A study in nanobody design against an archaeal winged helix-turn-helix domain

Target, the ArnR1-like winged helix-turn-helix domain-containing protein from Thorarchaeota archaeon (possibly one domain of it): MSRKKVYRSKMRILADMMRAVQEAGVEGAGPTKILYAANLSHDRLTQYLEELLEKELITILDSNCSNKTYLLTDKGREFLREFVKVERFSEAFGIEI
Binder, the starting nanobody (VHH): QVQLQESGGGLVQAGGSLRLSCAASGSTGSPLAMGWYRQAPGKEREQVAGIFGYTSTSYADSVKGRFTISRDNDTVYLQMNSLKPEDTAVYYCAAVQESPLRKRVYKLYWGQGTQVTVSS

Winged helix-turn-helix domains are commonly found in proteins that bind DNA. The site on this target combines helix residues (including Gln22, Glu50, Leu53, Glu54, Arg77 and Arg81), strand residues (Thr59, Ile60, Leu61, Asp62 and Leu71) and loop residues (including Gly25, Val26, Glu27, Ser63 and Thr73). It therefore offers greasy patches, acidic spots and a pair of arginines. Binder residues are numbered sequentially along the chain, not by an antibody scheme.

In the starting nanobody, CDR2 residue Phe52 lies against the target's Gly25, Val26, Leu71 and Arg77. In CDR3, Arg104 forms a salt bridge with Glu56, while Tyr106 and Leu108 cover Leu61. All structures and outcomes here come from computation, not from experiment, and whether any of these designs really binds is unknown. Each trial changes the working design, which is replaced only when a trial is predicted to improve on it.

Trial 1. The substitutions are phenylalanine 52 to aspartate in CDR2 and tyrosine 106 to arginine in CDR3. Phe52 covers the target's Gly25, Val26, Leu71 and Arg77; Tyr106 rests on Thr59 and Leu61, and its backbone hydrogen-bonds with the backbones of Ile60 and Asp62. What happens when both aromatic rings give way to charged groups?

Result: predicted binding is greatly reduced, and the working design stays as it was. The model no longer places the binder reliably, so no new contacts can be read. Aspartate is probably a poor partner for greasy Val26 and Leu71, but the two changes cannot be separated.

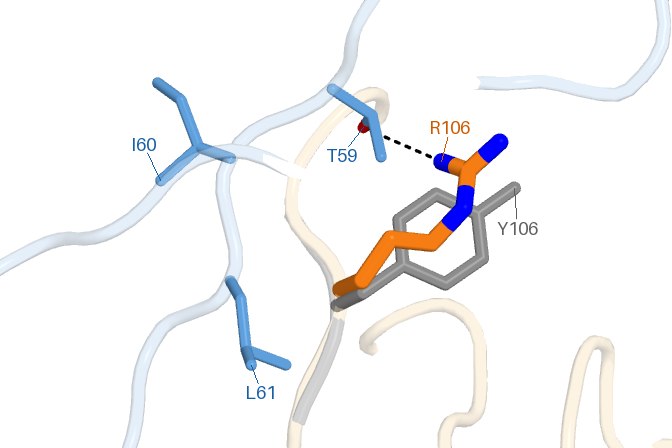
Close-up of tyrosine 106 to arginine, with the old side chain gray, the new one orange and the target's Thr59, Ile60 and Leu61 blue. Only one of the repeated predictions is pictured each time, with dashes for its possible hydrogen bonds; a bond that most other predictions lack is treated as absent in the text.

Trial 2. Phenylalanine 52 to aspartate is tried again, now with tyrosine 106 to threonine. The original residues make the contacts just described. Does a small, uncharged side chain at 106 change the picture?

Result: the modelled interaction again becomes much weaker, and neither substitution is kept. There is still no dependable placement to inspect. The shared aspartate is a plausible cause, given the greasy surface that Phe52 covers, but this pair does not prove it.

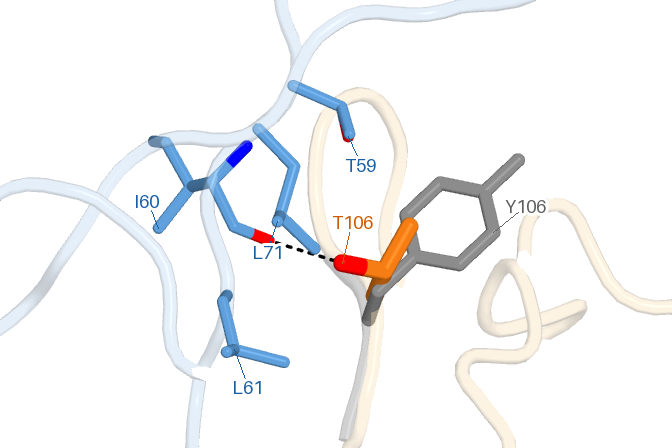
Close-up of tyrosine 106 to threonine, with the target's Thr59, Ile60, Leu61 and Leu71.

Trial 3. The substitutions are serine 56 to aspartate in CDR2 and glutamate 98 to arginine in CDR3. Ser56 only grazes the target's Arg77, and Glu98 has no lasting contact with the target. Will new charges at these two places matter?

Result: the pair is predicted to be beneficial, and both substitutions join the working design. Asp56 now forms salt bridges with Arg77 and Arg81, while Arg98 still finds no stable partner. Tyr106 loses its contact with Leu61. The likely reason for the gain is opposite charges meeting at position 56, though Arg98 was not tested apart.

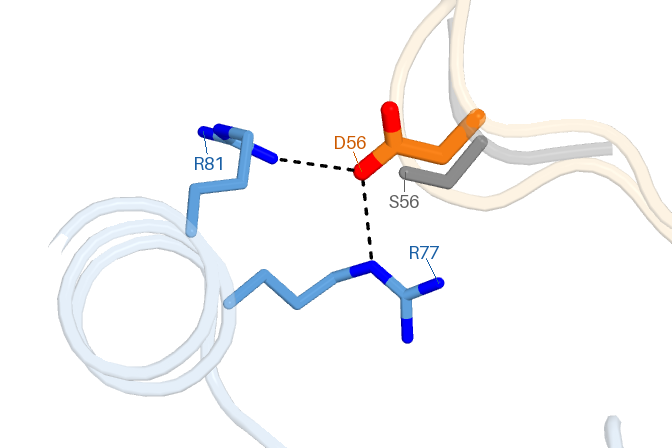
Close-up of serine 56 to aspartate, with the target's Arg77 and Arg81.

Trial 4. Two CDR3 side chains are cut back: valine 96 to alanine and tyrosine 106 to alanine. Val96 touches the target's Leu61 and Leu71. Tyr106 leans on Thr59 and shares backbone hydrogen bonds with Ile60 and Asp62. Is the lost bulk a cost or a relief?

Result: predicted binding is improved, and both alanines are carried forward. Ala96 keeps only slight contact with the leucines, and Ala106 keeps its backbone hydrogen bonds. Elsewhere, Arg104 gains a salt bridge with Glu50, and the backbones of Arg104 and Leu108 gain hydrogen bonds with Ile60 and Asp62. Smaller side chains may let the loop settle better, but the contacts do not show which alanine helps.

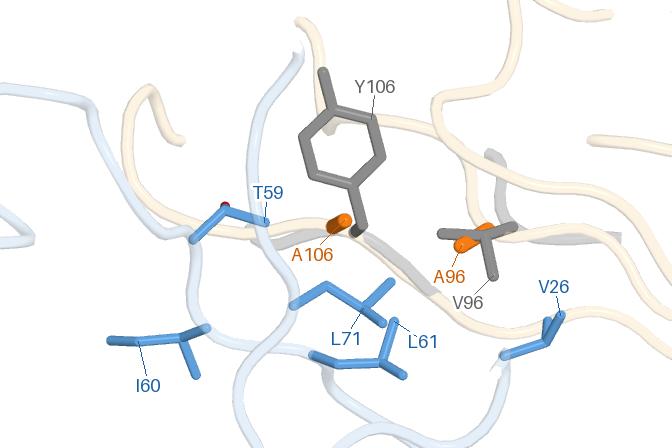
Close-up of tyrosine 106 to alanine and valine 96 to alanine, with the target's Val26, Thr59, Ile60, Leu61 and Leu71.

Trial 5. The substitutions are alanine 33 to arginine in CDR1 and aspartate 56 to glycine in CDR2. Ala33 sits against the target's Val26; Asp56 holds salt bridges with Arg77 and Arg81. Can a long, charged side chain at 33 make up for an empty place at 56?

Result: the modelled interaction gets much weaker, so the working design is unchanged. The side chain of Arg33 does hydrogen-bond to the backbones of Gln22 and Ala24, and it still touches Val26. Gly56 touches nothing lasting. Losing the charge pairing with the two arginines probably hurts, although Arg33 may contribute.

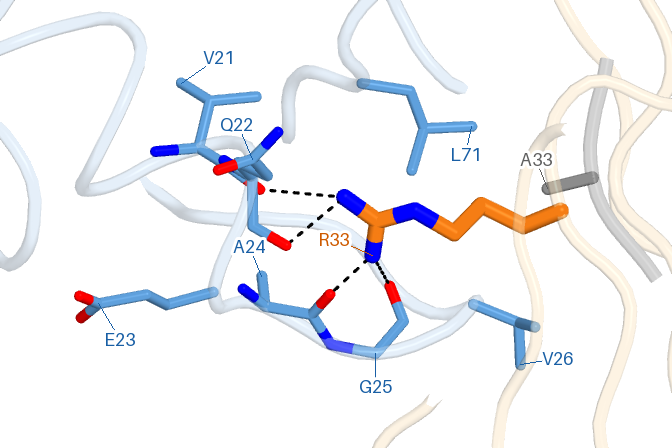
Close-up of alanine 33 to arginine, with the target's Val21, Gln22, Glu23, Ala24, Gly25, Val26 and Leu71.

Trial 6. Three substitutions come together: leucine 32 to tryptophan in CDR1, and valine 105 to leucine and lysine 107 to valine in CDR3. All three original residues make only light contact, Leu32 around the target's Thr59 and Thr73, the other two along the strand near Asp62. Does more greasy surface help here?

Result: predicted binding is reduced, and none of the three is kept. Trp32 lies against Thr59 and Thr73, and Leu105 against Ile60, with a backbone hydrogen bond to Thr59. The side chain of Gln47 loses its hydrogen bond to the backbone of Val26. With local contacts mostly gained, the contacts do not explain the decline.

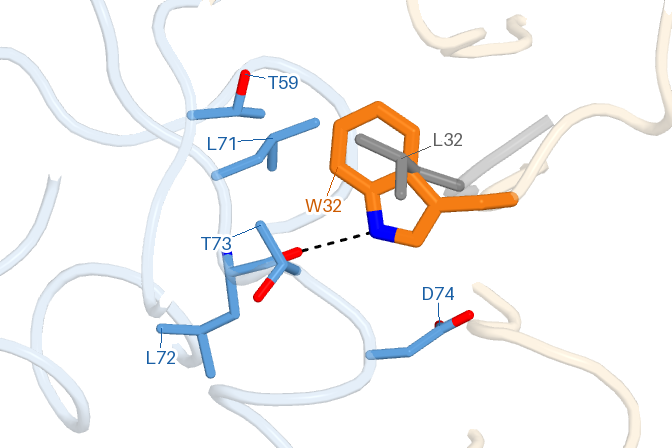
Close-up of leucine 32 to tryptophan, with the target's Thr59, Leu71, Leu72, Thr73 and Asp74.

Trial 7. In CDR3, arginine 104 becomes tryptophan and leucine 108 becomes serine. Arg104 has salt bridges with the target's Glu50 and Glu54 and touches Leu53; Leu108 covers Glu27, Leu61 and Ser63. Both also make backbone hydrogen bonds with the strand. How does the loop fare with these side chains exchanged?

Result: the pair is predicted to be strongly deleterious, and the working design stands. The model gives no trustworthy placement, so new contacts cannot be described. Small, polar serine is probably a weak substitute for leucine beside Leu61, but the share owed to Trp104 is unknown.

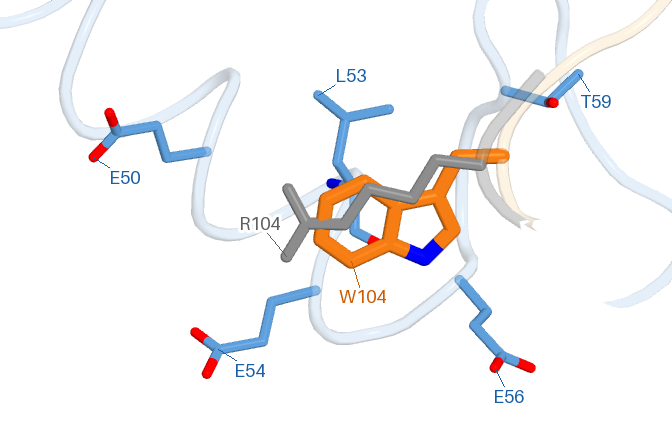
Close-up of arginine 104 to tryptophan, with the target's Glu50, Leu53, Glu54, Glu56 and Thr59.

Trial 8. The substitutions are alanine 94 to threonine and arginine 98 to tyrosine, both in CDR3. Ala94 lightly meets the target's Val26, and Arg98 lightly meets Thr73. Would larger or aromatic side chains use these edges better?

Result: the modelled interaction gets weaker, and both changes are dropped. Thr94 now rests on Val26 and Tyr98 on Thr59, yet Arg104 loses its salt bridge with Glu50. That lost charge pair may matter, but the contacts do not settle the cause.

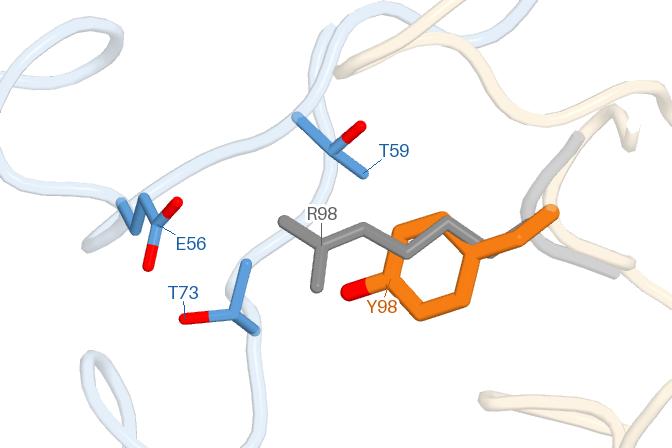
Close-up of arginine 98 to tyrosine, with the target's Glu56, Thr59 and Thr73.

Trial 9. Serine 58 becomes glutamine in CDR2, while glutamine 97 becomes isoleucine and valine 105 becomes threonine in CDR3. Ser58 and Gln97 have no lasting contact with the target; Val105 only brushes Thr59, Ile60 and Asp62. Can changes at such quiet positions count?

Result: they are predicted to be beneficial, and all three enter the working design. The side chain of Gln58 hydrogen-bonds to the backbone of Gln22, and the backbone of Thr105 hydrogen-bonds to Thr59. Ile97 still touches nothing lasting. The added polar contacts may explain the gain, but no single substitution can be credited.

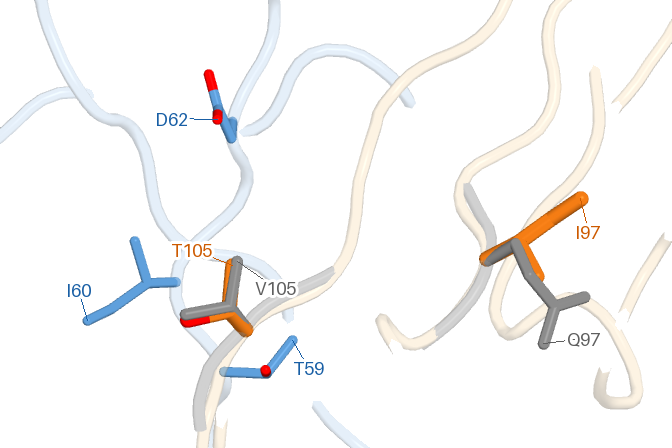
Close-up of valine 105 to threonine and glutamine 97 to isoleucine, with the target's Thr59, Ile60 and Asp62.

Trial 10. The substitutions are phenylalanine 52 to glutamate and arginine 104 to glutamine. Phe52 covers the target's Gly25, Val26 and Arg77; Arg104 pairs with Glu50, touches Leu53 and hydrogen-bonds with the strand through its backbone. Can polar side chains hold both places?

Result: predicted binding is reduced, and neither is kept. Glu52 touches Gln22 and Arg77 but no longer Gly25 or Val26. Gln104 keeps the Leu53 contact and the backbone hydrogen bonds, and its side chain adds one to the backbone of Leu53. The likelier cost is a charged group replacing an aromatic ring near Val26.

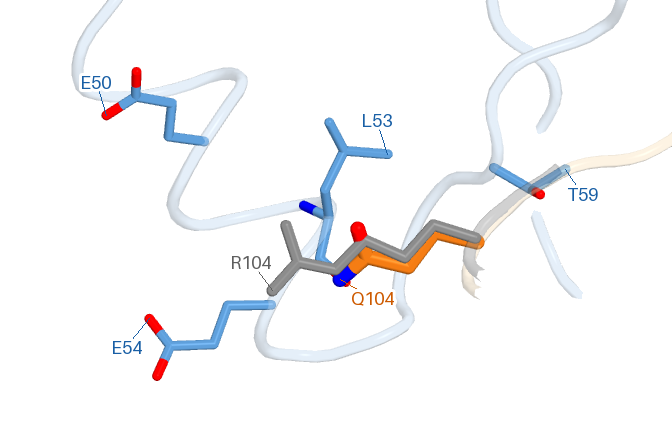
Close-up of arginine 104 to glutamine, with the target's Glu50, Leu53, Glu54 and Thr59.

Trial 11. Alanine 33 becomes leucine and aspartate 56 becomes tryptophan. Ala33 touches the target's Val26, and Asp56 holds salt bridges with Arg77 and Arg81. Is a larger greasy surface a fair exchange for a charge?

Result: the modelled interaction gets far weaker, and the working design does not change. Leu33 reaches Val26 and Leu71, but Trp56 lies against Gln22 and both salt bridges are gone. Tryptophan has no negative charge to offer the arginines, a probable reason, though Leu33 changed as well.

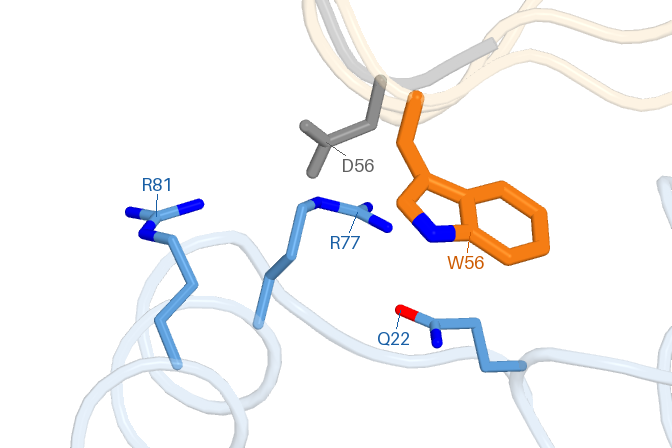
Close-up of aspartate 56 to tryptophan, with the target's Gln22, Arg77 and Arg81.

Trial 12. Phenylalanine 52 becomes arginine and threonine 105 becomes serine. Phe52 covers the target's Gly25, Val26 and Arg77, while the backbone of Thr105 hydrogen-bonds to Thr59. What does a positive charge do in the middle of CDR2?

Result: predicted binding is greatly reduced, and both are rejected. Arg52 touches only Arg77, and Asp56 loses its salt bridge with Arg81. Ser105 keeps the hydrogen bond to Thr59 and adds contact with Ile60. Two positive charges side by side probably disfavor Arg52.

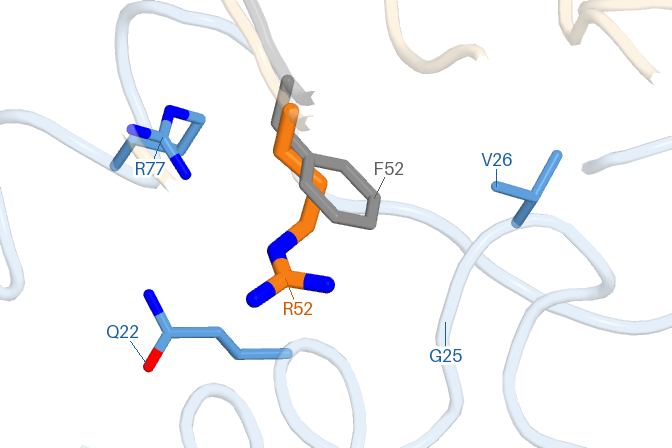
Close-up of phenylalanine 52 to arginine, with the target's Gln22, Gly25, Val26 and Arg77.

Trial 13. Arginine 104 becomes asparagine and threonine 105 becomes leucine. Arg104 pairs with the target's Glu50 and touches Leu53, and both residues hydrogen-bond with the strand through their backbones. Does the loop depend on the arginine's charge?

Result: predicted binding is essentially unchanged, so the working design is retained. Asn104 loses the salt bridge, but its side chain hydrogen-bonds to the backbone of Leu53. Leu105 rests on Ile60, and the backbone hydrogen bonds survive. These new contacts may offset the lost charge pair.

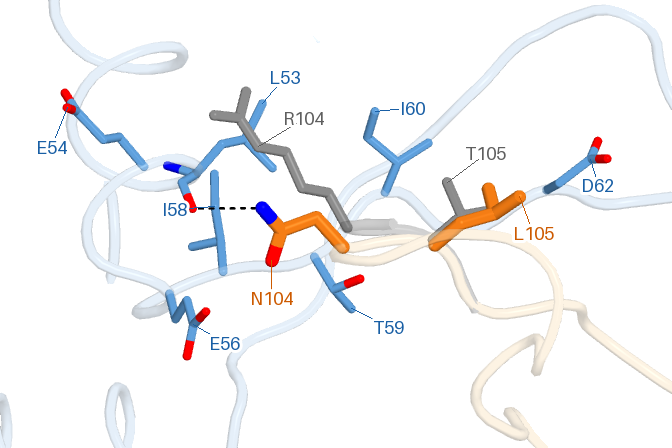
Close-up of arginine 104 to asparagine and threonine 105 to leucine, with the target's Leu53, Glu54, Glu56, Ile58, Thr59, Ile60 and Asp62.

Trial 14. Three CDR3 substitutions come together: arginine 104 to tyrosine, alanine 106 to leucine and leucine 108 to lysine. Arg104 pairs with the target's Glu50, Ala106 makes only backbone hydrogen bonds with Ile60 and Asp62, and Leu108 covers Glu27, Leu61 and Ser63. Could a lysine near Glu27 pay its way?

Result: the trio is predicted to be strongly deleterious, and none is kept. Lys108 does form a salt bridge with Glu27, Tyr104 touches Leu53 and Glu54, and Leu106 covers Thr59 and Leu61. Ala33, however, loses Val26. A charged lysine probably suits the greasy spot near Leu61 poorly, but the three effects remain mixed.

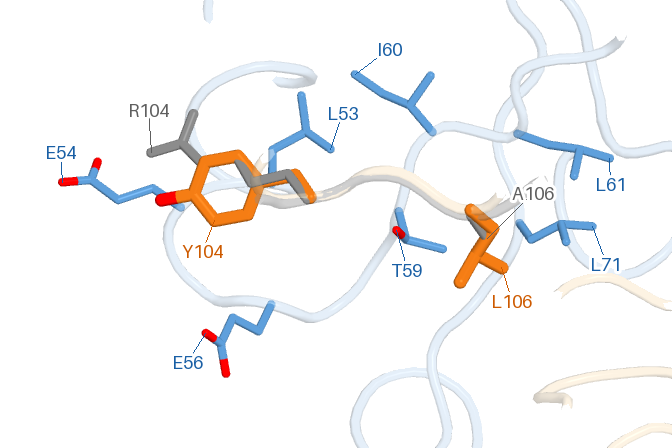
Close-up of arginine 104 to tyrosine and alanine 106 to leucine, with the target's Leu53, Glu54, Glu56, Thr59, Ile60, Leu61 and Leu71.

Trial 15. Leucine 32 becomes phenylalanine in CDR1 and leucine 108 becomes valine in CDR3. Leu32 rests on the target's Thr59. Leu108 covers Glu27, Leu61 and Ser63 and shares backbone hydrogen bonds with Asp62. Is a slightly shorter greasy side chain enough at 108?

Result: the modelled interaction gets much weaker, and the working design stays. Val108 touches only Val26, losing its earlier partners and the backbone bonds to Asp62. Phe32 moves to Thr73 and Asp74. Valine's smaller size is a likely factor, with Phe32 not ruled out.

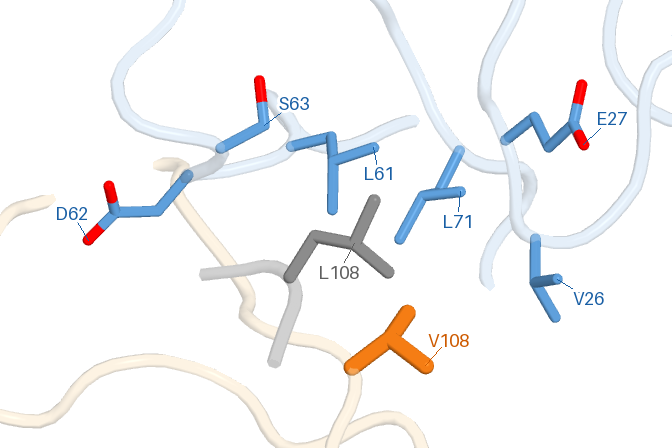
Close-up of leucine 108 to valine, with the target's Val26, Glu27, Leu61, Asp62, Ser63 and Leu71.

Trial 16. In CDR2, phenylalanine 52 becomes tyrosine and glutamine 58 becomes serine. Phe52 covers the target's Gly25, Val26 and Arg77; the side chain of Gln58 hydrogen-bonds to the backbone of Gln22. Which matters more, the ring or the hydrogen bond?

Result: the pair is predicted to be neutral, and the working design is not replaced. Tyr52 touches the same three residues, while Ser58 touches nothing lasting. Keeping an aromatic ring probably preserves the contact at 52, and the hydrogen bond from Gln58 does not look essential.

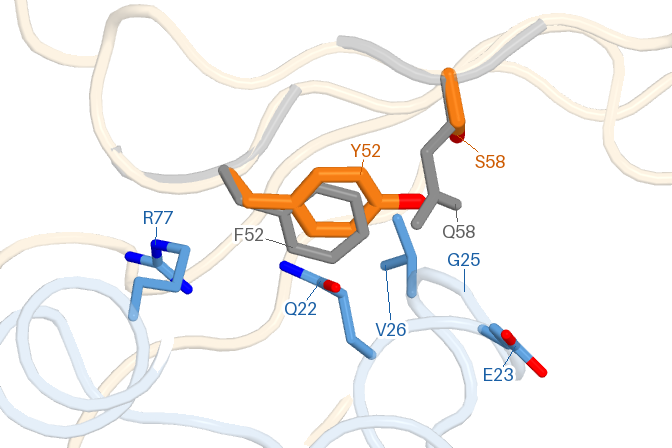
Close-up of phenylalanine 52 to tyrosine and glutamine 58 to serine, with the target's Gln22, Glu23, Gly25, Val26 and Arg77.

Trial 17. Methionine 34 becomes phenylalanine in CDR1 and glycine 50 becomes tryptophan in CDR2. Both original residues only skim the target's Val26. Is there room for large rings here?

Result: predicted binding is reduced, and both are discarded. Trp50 lies against Gly25 and Val26, but Phe52 loses Val26 and Asp56 loses some of its contact with Arg77. Phe34 still only skims Val26. The bulk of Trp50 may be displacing better-placed neighbors.

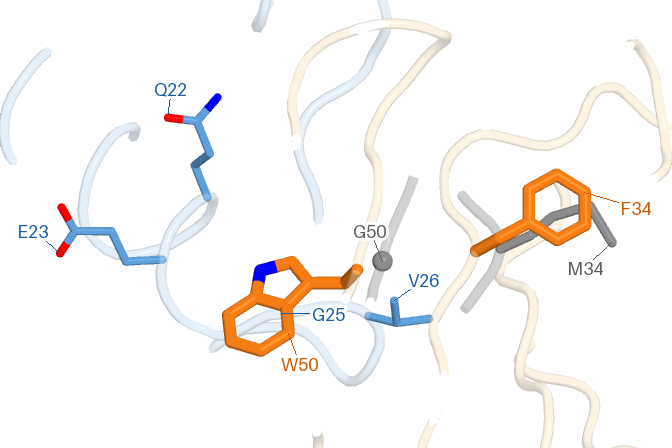
Close-up of glycine 50 to tryptophan and methionine 34 to phenylalanine, with the target's Gln22, Glu23, Gly25 and Val26.

Trial 18. Glycine 50 becomes phenylalanine and phenylalanine 52 becomes valine, in effect moving the ring two places along CDR2. Gly50 skims the target's Val26, and Phe52 covers Gly25, Val26 and Arg77. Does the ring work as well from its new place?

Result: the modelled interaction gets weaker, and neither is kept. Phe50 touches Glu23 and Gly25, while Val52 reaches only Arg77. The side-chain hydrogen bonds of Gln47 and Gln58 are also lost. Valine is probably too small to replace the ring at 52.

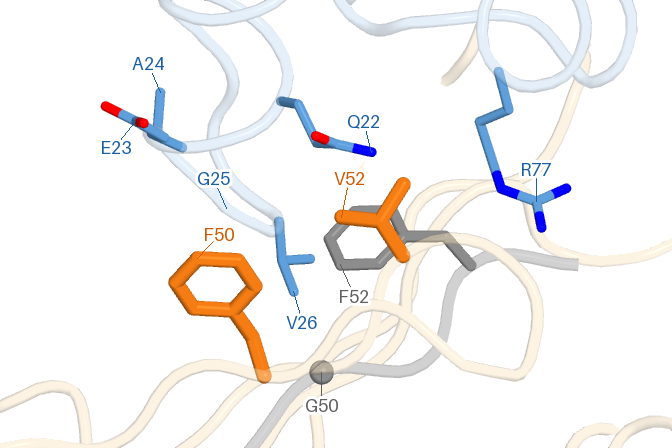
Close-up of phenylalanine 52 to valine and glycine 50 to phenylalanine, with the target's Gln22, Glu23, Ala24, Gly25, Val26 and Arg77.

Trial 19. Alanine 33 becomes leucine and arginine 104 becomes leucine. Ala33 touches the target's Val26; Arg104 pairs with Glu50, touches Leu53 and hydrogen-bonds with the strand through its backbone. Can greasy side chains serve at both positions?

Result: predicted binding is greatly reduced, and the working design stands. Leu33 touches Gly25 and Val26. Leu104 keeps the backbone hydrogen bonds but shifts its side chain to Glu56, giving up Glu50 and Leu53. Leucine has no polar group to offer an acidic surface, a likely part of the loss.

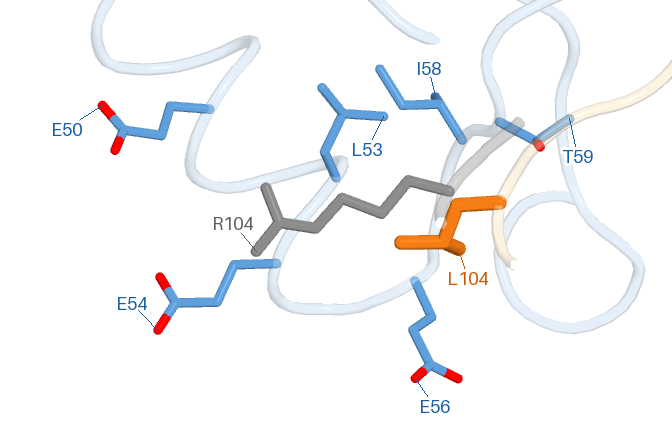
Close-up of arginine 104 to leucine, with the target's Glu50, Leu53, Glu54, Glu56, Ile58 and Thr59.

The best design overall is the one reached in trial 9, which is predicted to bind far better than the start. It carries S56D, S58Q, V96A, Q97I, E98R, V105T and Y106A: QVQLQESGGGLVQAGGSLRLSCAASGSTGSPLAMGWYRQAPGKEREQVAGIFGYTDTQYADSVKGRFTISRDNDTVYLQMNSLKPEDTAVYYCAAAIRSPLRKRTAKLYWGQGTQVTVSS

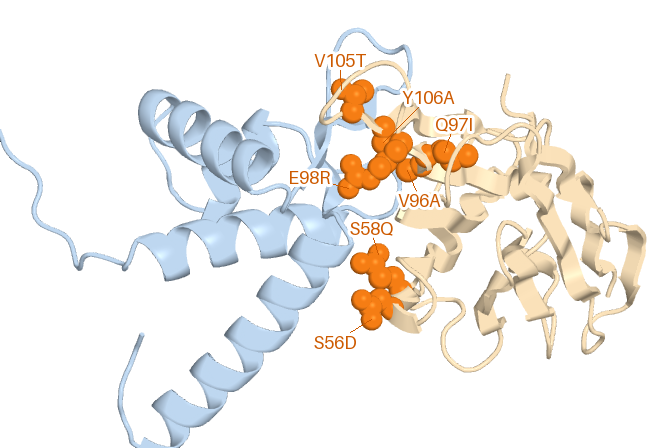
The whole final complex, with the target pale blue, the binder pale orange and the side chains that differ from the start shown as orange spheres.

What does this target want from a binder? The predictions favor an aromatic side chain at position 52, against Gly25, Val26 and Arg77: tyrosine holds level with phenylalanine, while every trial with an acid, arginine or valine there does worse. They favor aspartate at 56, facing Arg77 and Arg81; glycine and tryptophan both accompany large losses, though alanine 33 changed each time. That makes small Ala33 the cautious choice too. Position 50 is best left as glycine, since both large rings tried there come with losses.

In CDR3, leucine suits position 108, beside Leu61; serine, lysine and valine all appear in much weaker designs, always with other changes. Position 104 favors a polar side chain near Glu50 and Leu53. Arginine is the safe choice and asparagine may serve, whereas tryptophan, tyrosine and leucine accompany large losses. Alanine at 106 is enough while its backbone keeps bonding to the strand at Ile60 and Asp62. The main things to avoid are charge at 52, loss of the negative charge at 56, and added bulk where the binder already fits closely. Because most substitutions were tried in groups, these are leanings of the model, not settled rules.